Designing a minibinder against a UspA family universal stress protein

The site on this nucleotide-binding universal stress protein poses a mixed chemical problem. Aromatic and aliphatic side chains lie beside charged groups and exposed backbone, so a binder must cover a greasy surface without stranding the polar groups around it.

Target sequence: MALLVPFDGSELAAAALTRATQFGYAFDEDTLAVSVIPDGNVEYARERGWLDAGEAFDRETVVSRLHERVADRSPSADFQYEAVDRYATPGTIANRLRKVARREEASMVFVGSENAGHIVTTLSSVGSRVAADGAYDVVVVRHRQPREIPALSAASEHRTSEPRVDRSDED

Starting binder, 63 residues with two helices joined by a loop: MKKRKEKIRKVLSRLRNLFRLRDEYEESYEEDGDEDDFEEFSEIYEVAIARLLRELARLKAAA

Here is the predicted structure of the unmutated complex.
Amino acid sequence: MALLVPFDGSELAAAALTRATQFGYAFDEDTLAVSVIPDGNVEYARERGWLDAGEAFDRETVVSRLHERVADRSPSADFQYEAVDRYATPGTIANRLRKVARREEASMVFVGSENAGHIVTTLSSVGSRVAADGAYDVVVVRHRQPREIPALSAASEHRTSEPRVDRSDED
Amino acid sequence: MKKRKEKIRKVLSRLRNLFRLRDEYEESYEEDGDEDDFEEFSEIYEVAIARLLRELARLKAAA
């Protein structure tokens, strides 16, 4: 079983990854970051900061950059990506994430929420759709800079994180 | 059943690890830690604990 983190490279996704890593230690379960990539969608990638202005879309470059951000934040986390249609909707992205969560038998899914302080909790369209699934518990991570725990930092230095090579074109 | 006893043991181990995680978090937070971070951690911890306690109860009731 795994702790699953939808990862789009944002600060909230990175915070969710930090939280998942902490609880993955406690659960003795692997943390899995999953990126869903609308293949060829330059505008989408630039909006997420995956590509700089003027860069052409290259899936391998996008995957490598997302993996680096995951490894920088949580060296012990596993990484997967799912390529989807260039014009995939938030619903399609969320459905792909739900399929991964079920396939990996995720026990908990950690999602970031913008404006999620004590007073307001707002999930992205993708996050809301993932949270509606009853197959796993959903944890909303609101704090952008979760406190690090030194024991987790020391342990993570001994693991090698590599992206899985399988890609899902199953639609 | 042997498989159920193994599942119970695993849940108890995870509960023990969660208590350890909370102790480590509190030690790192102790002085002037961020209250919003503490509340978020506590909310997640409560979800994790509740999940494991429900699973433990389910496993014991099936005996």

Nothing here is measured; all structures and outcomes are predicted. Mutations always refer to the binder, and each design is compared with the working design, meaning the best so far.

According to the structural model, p.Asp36Ser/p.Asp37Asn/p.Ala48Gly leaves binding about the same. In helix 2, Asn37 replaces a salt bridge to target Arg19 with a hydrogen bond, while Gly48 gives up packing against target Phe23 and Phe27. New contacts from helix 1 may compensate. The starting binder remains the working design.

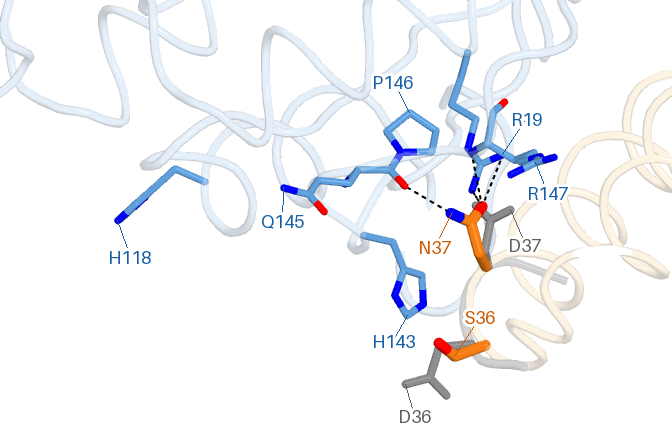
Binder p.Asp37Asn/p.Asp36Ser near target Arg19 and His143, with old side chains gray, new ones orange and target residues blue. The close-ups each come from a single predicted structure, whose polar contacts are dashed; the text counts only contacts that most of the models share.

Adding p.Glu24Trp/p.Ser28Ala/p.Glu39Arg should make binding far weaker. Of the replaced residues, only Ser28 in helix 1 has a firm contact, a backbone hydrogen bond to target Arg147. The variant cannot be placed reliably, so the cause is unclear.

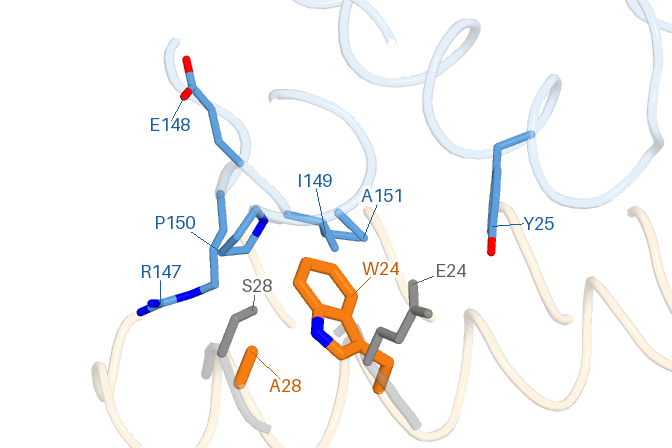
Overlay of p.Glu24Trp/p.Ser28Ala near target Arg147 and Ile149.

With p.Glu24Gln/p.Asp37His/p.Glu40Asn, the binder is predicted to bind much more weakly than the working design. No dependable complex emerges. Binder Asp37 and Glu40 both pair with target Arg19, and removing both charges together may be too costly.

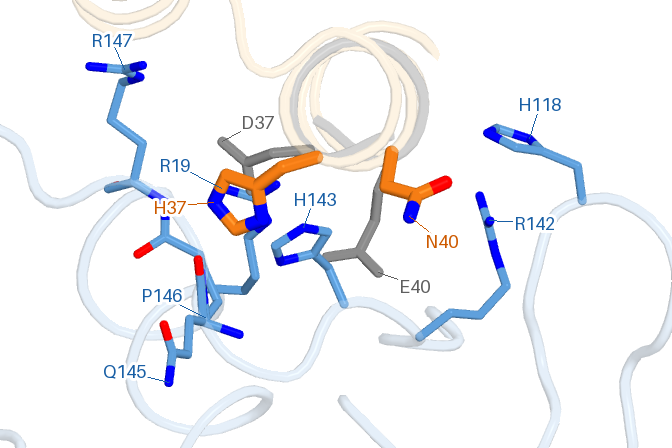
Overlay of p.Asp37His/p.Glu40Asn near target Arg19 and His143.

Predicted binding by the p.Tyr25His/p.Glu40Gln/p.Arg51Asn variant falls far behind. The original residues pack against target Arg147 and Ile149 and form salt bridges with target Arg19 and Asp137. Three separate contact regions change at once, and the new geometry is uncertain.

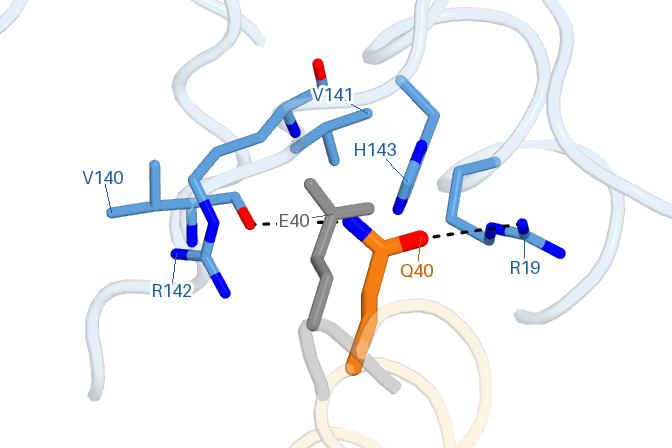
Binder p.Glu40Gln near target Arg19 and Arg142.

If we introduce p.Asp37Phe/p.Glu39His/p.Glu40Arg, we can expect much looser binding. There is no trustworthy structure to inspect, but target Arg19 loses both acidic partners and may be repelled by binder Arg40.

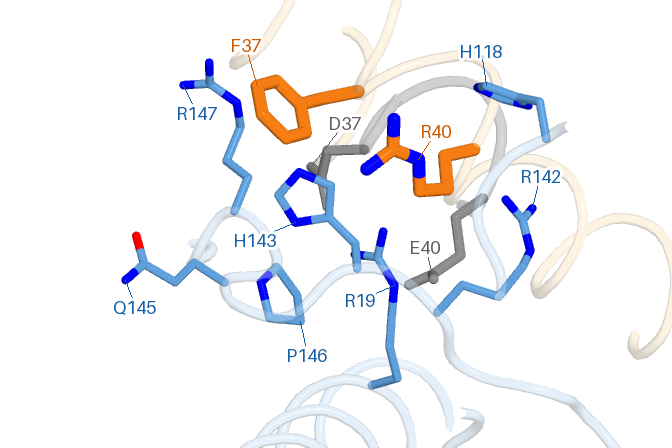
Overlay of p.Asp37Phe/p.Glu40Arg near target Arg19 and Arg142.

In the model, p.Tyr29Asp/p.Asp37Tyr/p.Arg51Ser sharply decreases binding. The variant finds no clear placement and lacks the charges that paired positions 37 and 51 with target Arg19 and Asp137. Every ring tried at position 37 accompanies a large loss, suggesting limited room against the target loop.

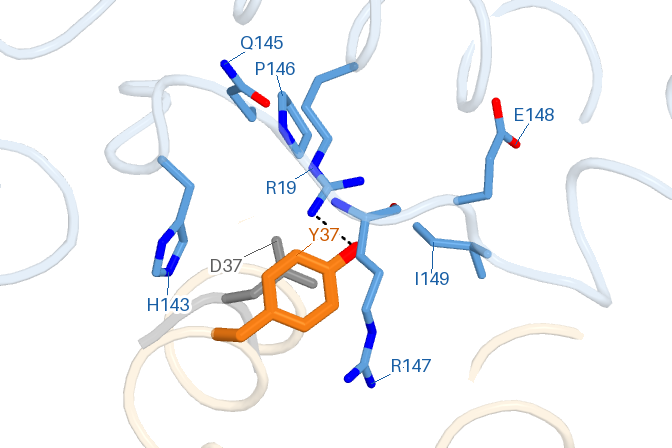
Binder p.Asp37Tyr near target Arg19, Pro146 and Arg147.

Putting p.Asn17Arg/p.Glu40Asn/p.Tyr45Phe into the binder should make binding tighter. In helix 1, Arg17 hydrogen bonds to the backbone of target Tyr25, where Asn17 reached target Ala26. Asn40 gives up the salt bridge to target Arg19 but bonds to the backbone of target Val140 and Arg142, a job suited to an amide that both donates and accepts hydrogen bonds. Phe45 still rests on target Phe23. No single mutation can take the credit, and all three enter the working design.

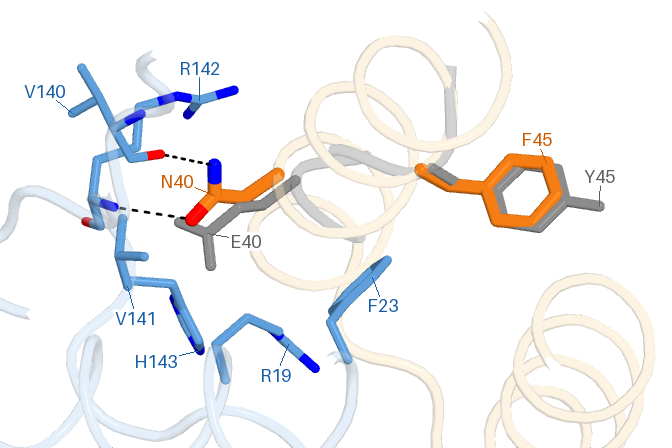
Binder p.Glu40Asn/p.Tyr45Phe near target Phe23, Val140 and Arg142.

The p.Ser28Asn/p.Asp34Gln/p.Glu43Arg design is computed to bind far more weakly, with no reliable arrangement. In the loop, Asp34 had hydrogen bonded to target His143. Glu43 had paired with target Arg142, so reversing its charge plausibly turns attraction into repulsion.

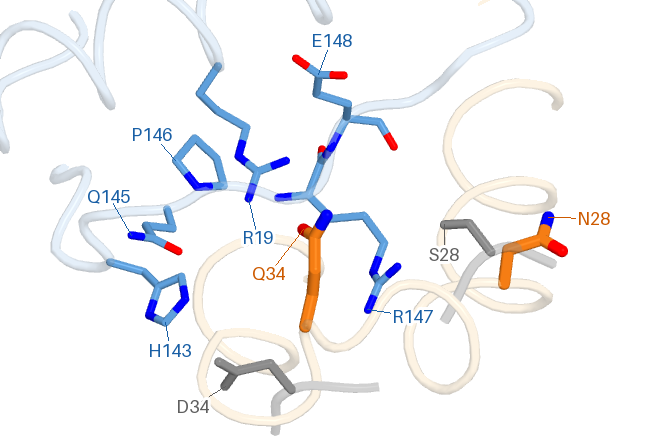
Overlay of p.Asp34Gln/p.Ser28Asn near target His143 and Arg147.

Modelled binding with p.Arg17Trp/p.Asp32Tyr/p.Ile44Phe trails the working design badly. Asp32 had formed a salt bridge with target Arg147, and Ile44 had nestled among target Arg19, Phe23, Phe110 and Val139. A rigid ring may crowd that space, though the complex is too uncertain to confirm it.

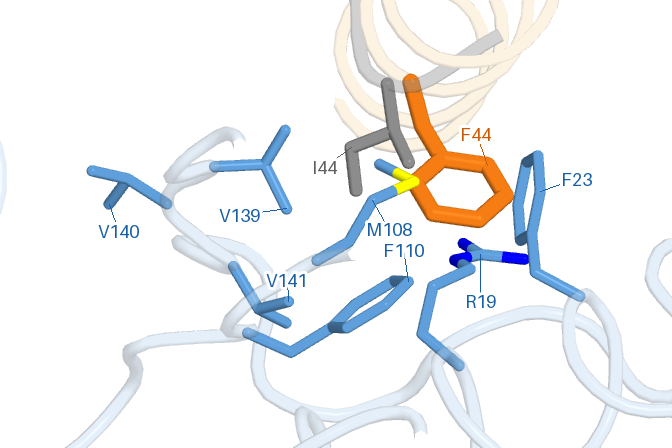
Overlay of p.Ile44Phe near target Phe23, Phe110 and Val139.

If we make p.Glu39Leu/p.Glu43Tyr/p.Arg51Phe, the prediction is looser binding. Tyr43 lies against target Val139 and Phe51 against target Phe27 and Ser107, but the salt bridges to target Arg142 and Asp137 disappear, as do the hydrogen bonds from position 51 to the target backbone. The added packing apparently does not repay those polar losses.

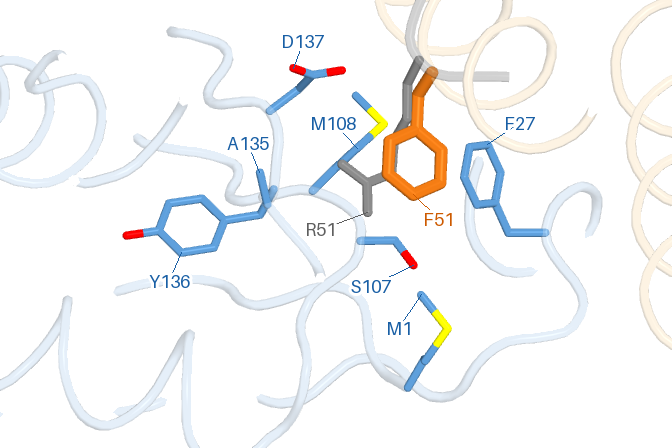
Binder p.Arg51Phe near target Phe27, Ser107 and Asp137.

The model indicates that p.Tyr29Leu/p.Glu43Ala/p.Ala48Met greatly decreases binding. Ala43 cannot pair with target Arg142, and as Leu29 settles against target Arg147, binder Asp32 loses its bonds to that residue. Met48 touches the same target residues as alanine (Phe23, Phe27 and Met108), so its bulk brings no new partners.

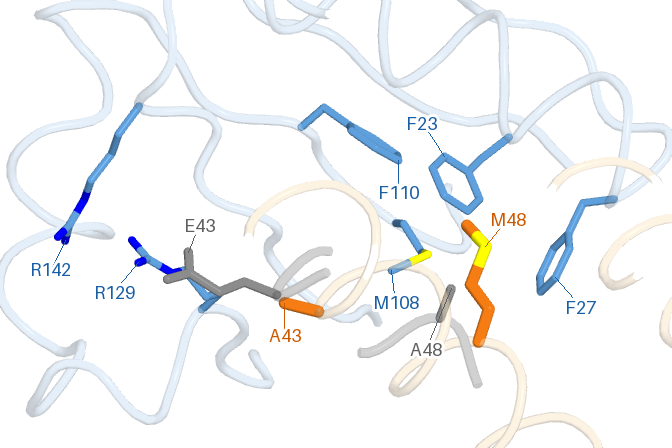
Binder p.Ala48Met/p.Glu43Ala near target Phe23, Phe27 and Arg142.

Adding p.Arg17Pro/p.Asp34Glu/p.Phe45Gln should weaken binding severely. No convincing complex is obtained. Proline probably disturbs helix 1 where Arg17 met target Tyr25 and Ala26, and glutamine is a poor substitute for a ring against target Phe23.

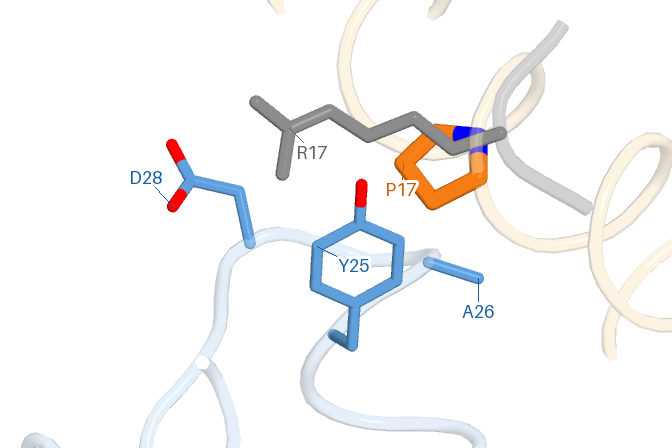
Overlay of p.Arg17Pro near target Tyr25 and Ala26.

With p.Glu24Trp/p.Tyr25Phe/p.Arg51His, the binder is predicted to bind more strongly. Where Glu24 touched target Ile149 and Ala151, the broad indole of Trp24 covers target Tyr25, Ala151, Leu152 and Ala155, a largely nonpolar patch. Binder Phe25 keeps target Ile149 but leaves target Arg147. His51 trades the salt bridge to target Asp137 for a hydrogen bond, still bonds to the backbone of target Ser107, and adds packing against target Phe27. All three are carried forward. Trp24 also appeared in an earlier unfavorable combination, so context evidently matters.

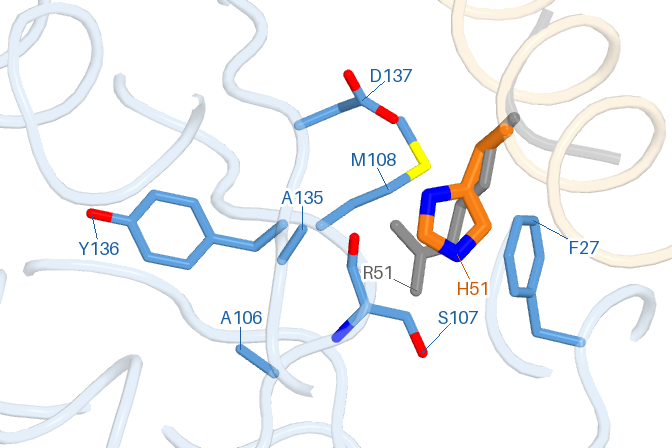
Binder p.Arg51His near target Phe27, Ser107 and Asp137.

Computed binding by the p.Arg14Asn/p.Tyr29Asp/p.Arg58Trp variant resembles that of the working design. Asn14 stays against target Phe27 without the former hydrogen bond, Asp29 gains a salt bridge to target Arg147, and Trp58 only grazes the target. Gains and losses may cancel, and these mutations are not kept.

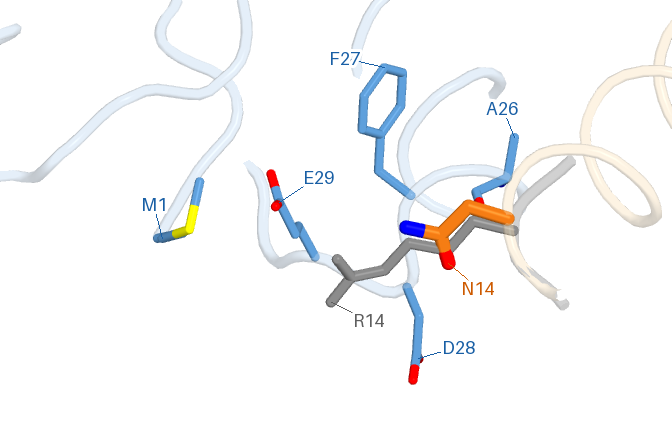
Binder p.Arg14Asn near target Phe27 and Glu29.

If we introduce p.Arg14Thr/p.Trp24Tyr/p.Phe41Leu, we should see much looser binding. Tyr24 touches only target Pro150, abandoning the patch that tryptophan covered, and Thr14 loses the hydrogen bond to target Phe27. Leu41 retains target Arg19 and Phe23, but binder Leu21 and Phe25 both lose packing, suggesting that helix 1 sits less snugly.

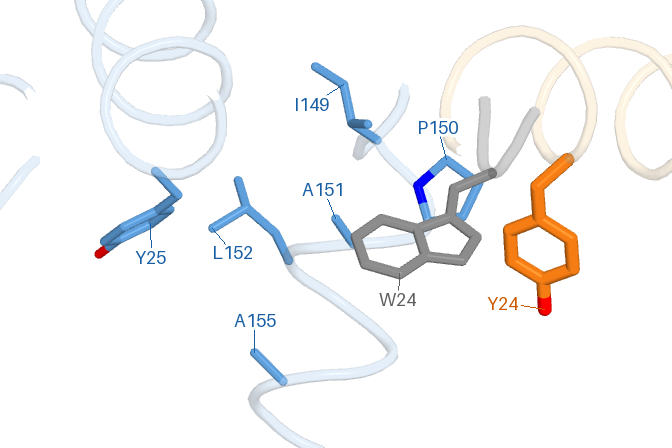
Binder p.Trp24Tyr near target Tyr25, Pro150 and Leu152.

According to the model, p.Gly33Trp/p.Asp36Gln/p.Arg54His greatly reduces binding and leaves the placement unresolved. Gly33 and Asp36 had hardly met the target, whereas Arg54 paired with target Asp137. Losing that pair, or the flexibility of a loop glycine, could be responsible.

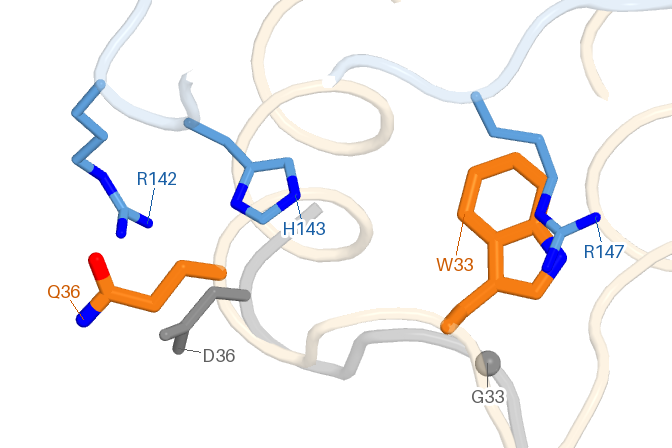
Overlay of p.Gly33Trp/p.Asp36Gln near target His143 and Arg147.

Adding p.Trp24Phe/p.Asp36Asn/p.Arg54Glu should make binding far weaker. Phe24 reaches only target Ile149, again suggesting that a smaller ring cannot span the tryptophan's patch. Glu54 loses the salt bridge to target Asp137 and brings a like charge into its neighborhood.

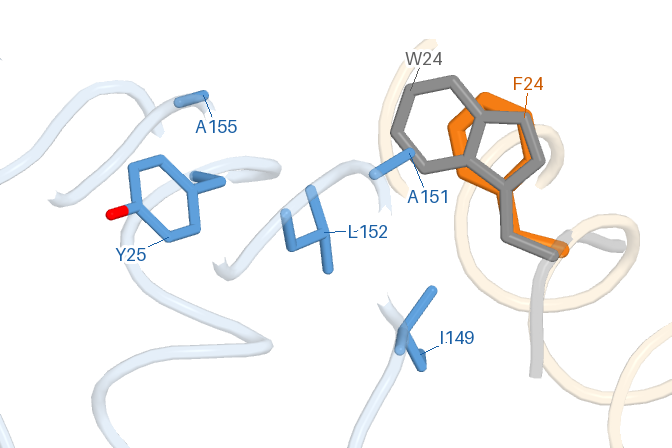
Binder p.Trp24Phe near target Tyr25, Ile149 and Leu152.

The p.Arg14Lys/p.Asn40Thr/p.His51Arg design is expected to bind much more weakly, and it yields no credible complex. Earlier working designs accommodate Arg51, so suspicion falls more on the hydrogen bonds that Arg14 and Asn40 made to the target backbone. Threonine, shorter and branched, may not reach target Val140 and Arg142.

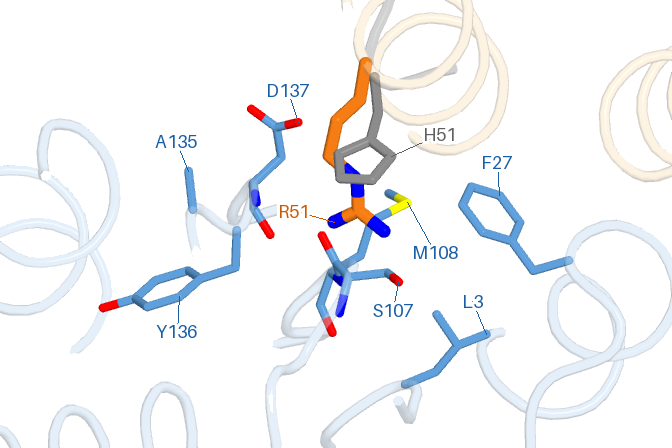
Overlay of p.His51Arg near target Phe27, Ser107 and Asp137.

The best design overall carries p.Asn17Arg/p.Glu24Trp/p.Tyr25Phe/p.Glu40Asn/p.Tyr45Phe/p.Arg51His. It is predicted to bind far better than the starting binder, with a confidently modelled interface.

Final sequence: MKKRKEKIRKVLSRLRRLFRLRDWFEESYEEDGDEDDFENFSEIFEVAIAHLLRELARLKAAA

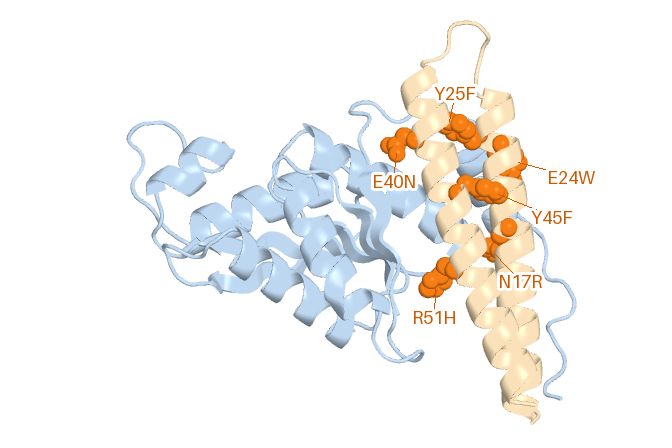
The whole final complex, with the target pale blue, the binder pale orange and side chains that differ from the start as orange spheres.

The predictions favor a nonpolar center in which binder Leu18, Leu21, Phe41, Ile44, Phe45, Ala48 and Leu52 cover target Phe23 and Phe27, extended by Trp24 over the patch around target Leu152. Around it they favor complementary polar groups: Asp37 or its amide by target Arg19, Glu43 by target Arg142, and His51 and Arg54 by target Asp137. Binder Arg17 and Asn40 supply hydrogen bonds to exposed target backbone.

They disfavor designs with rings at binder position 37, extra bulk at 44 or 48, smaller rings in place of Trp24, proline within helix 1, or loss of the charge at 43 or 54. Since the mutations all come in groups, each of these preferences remains an inference.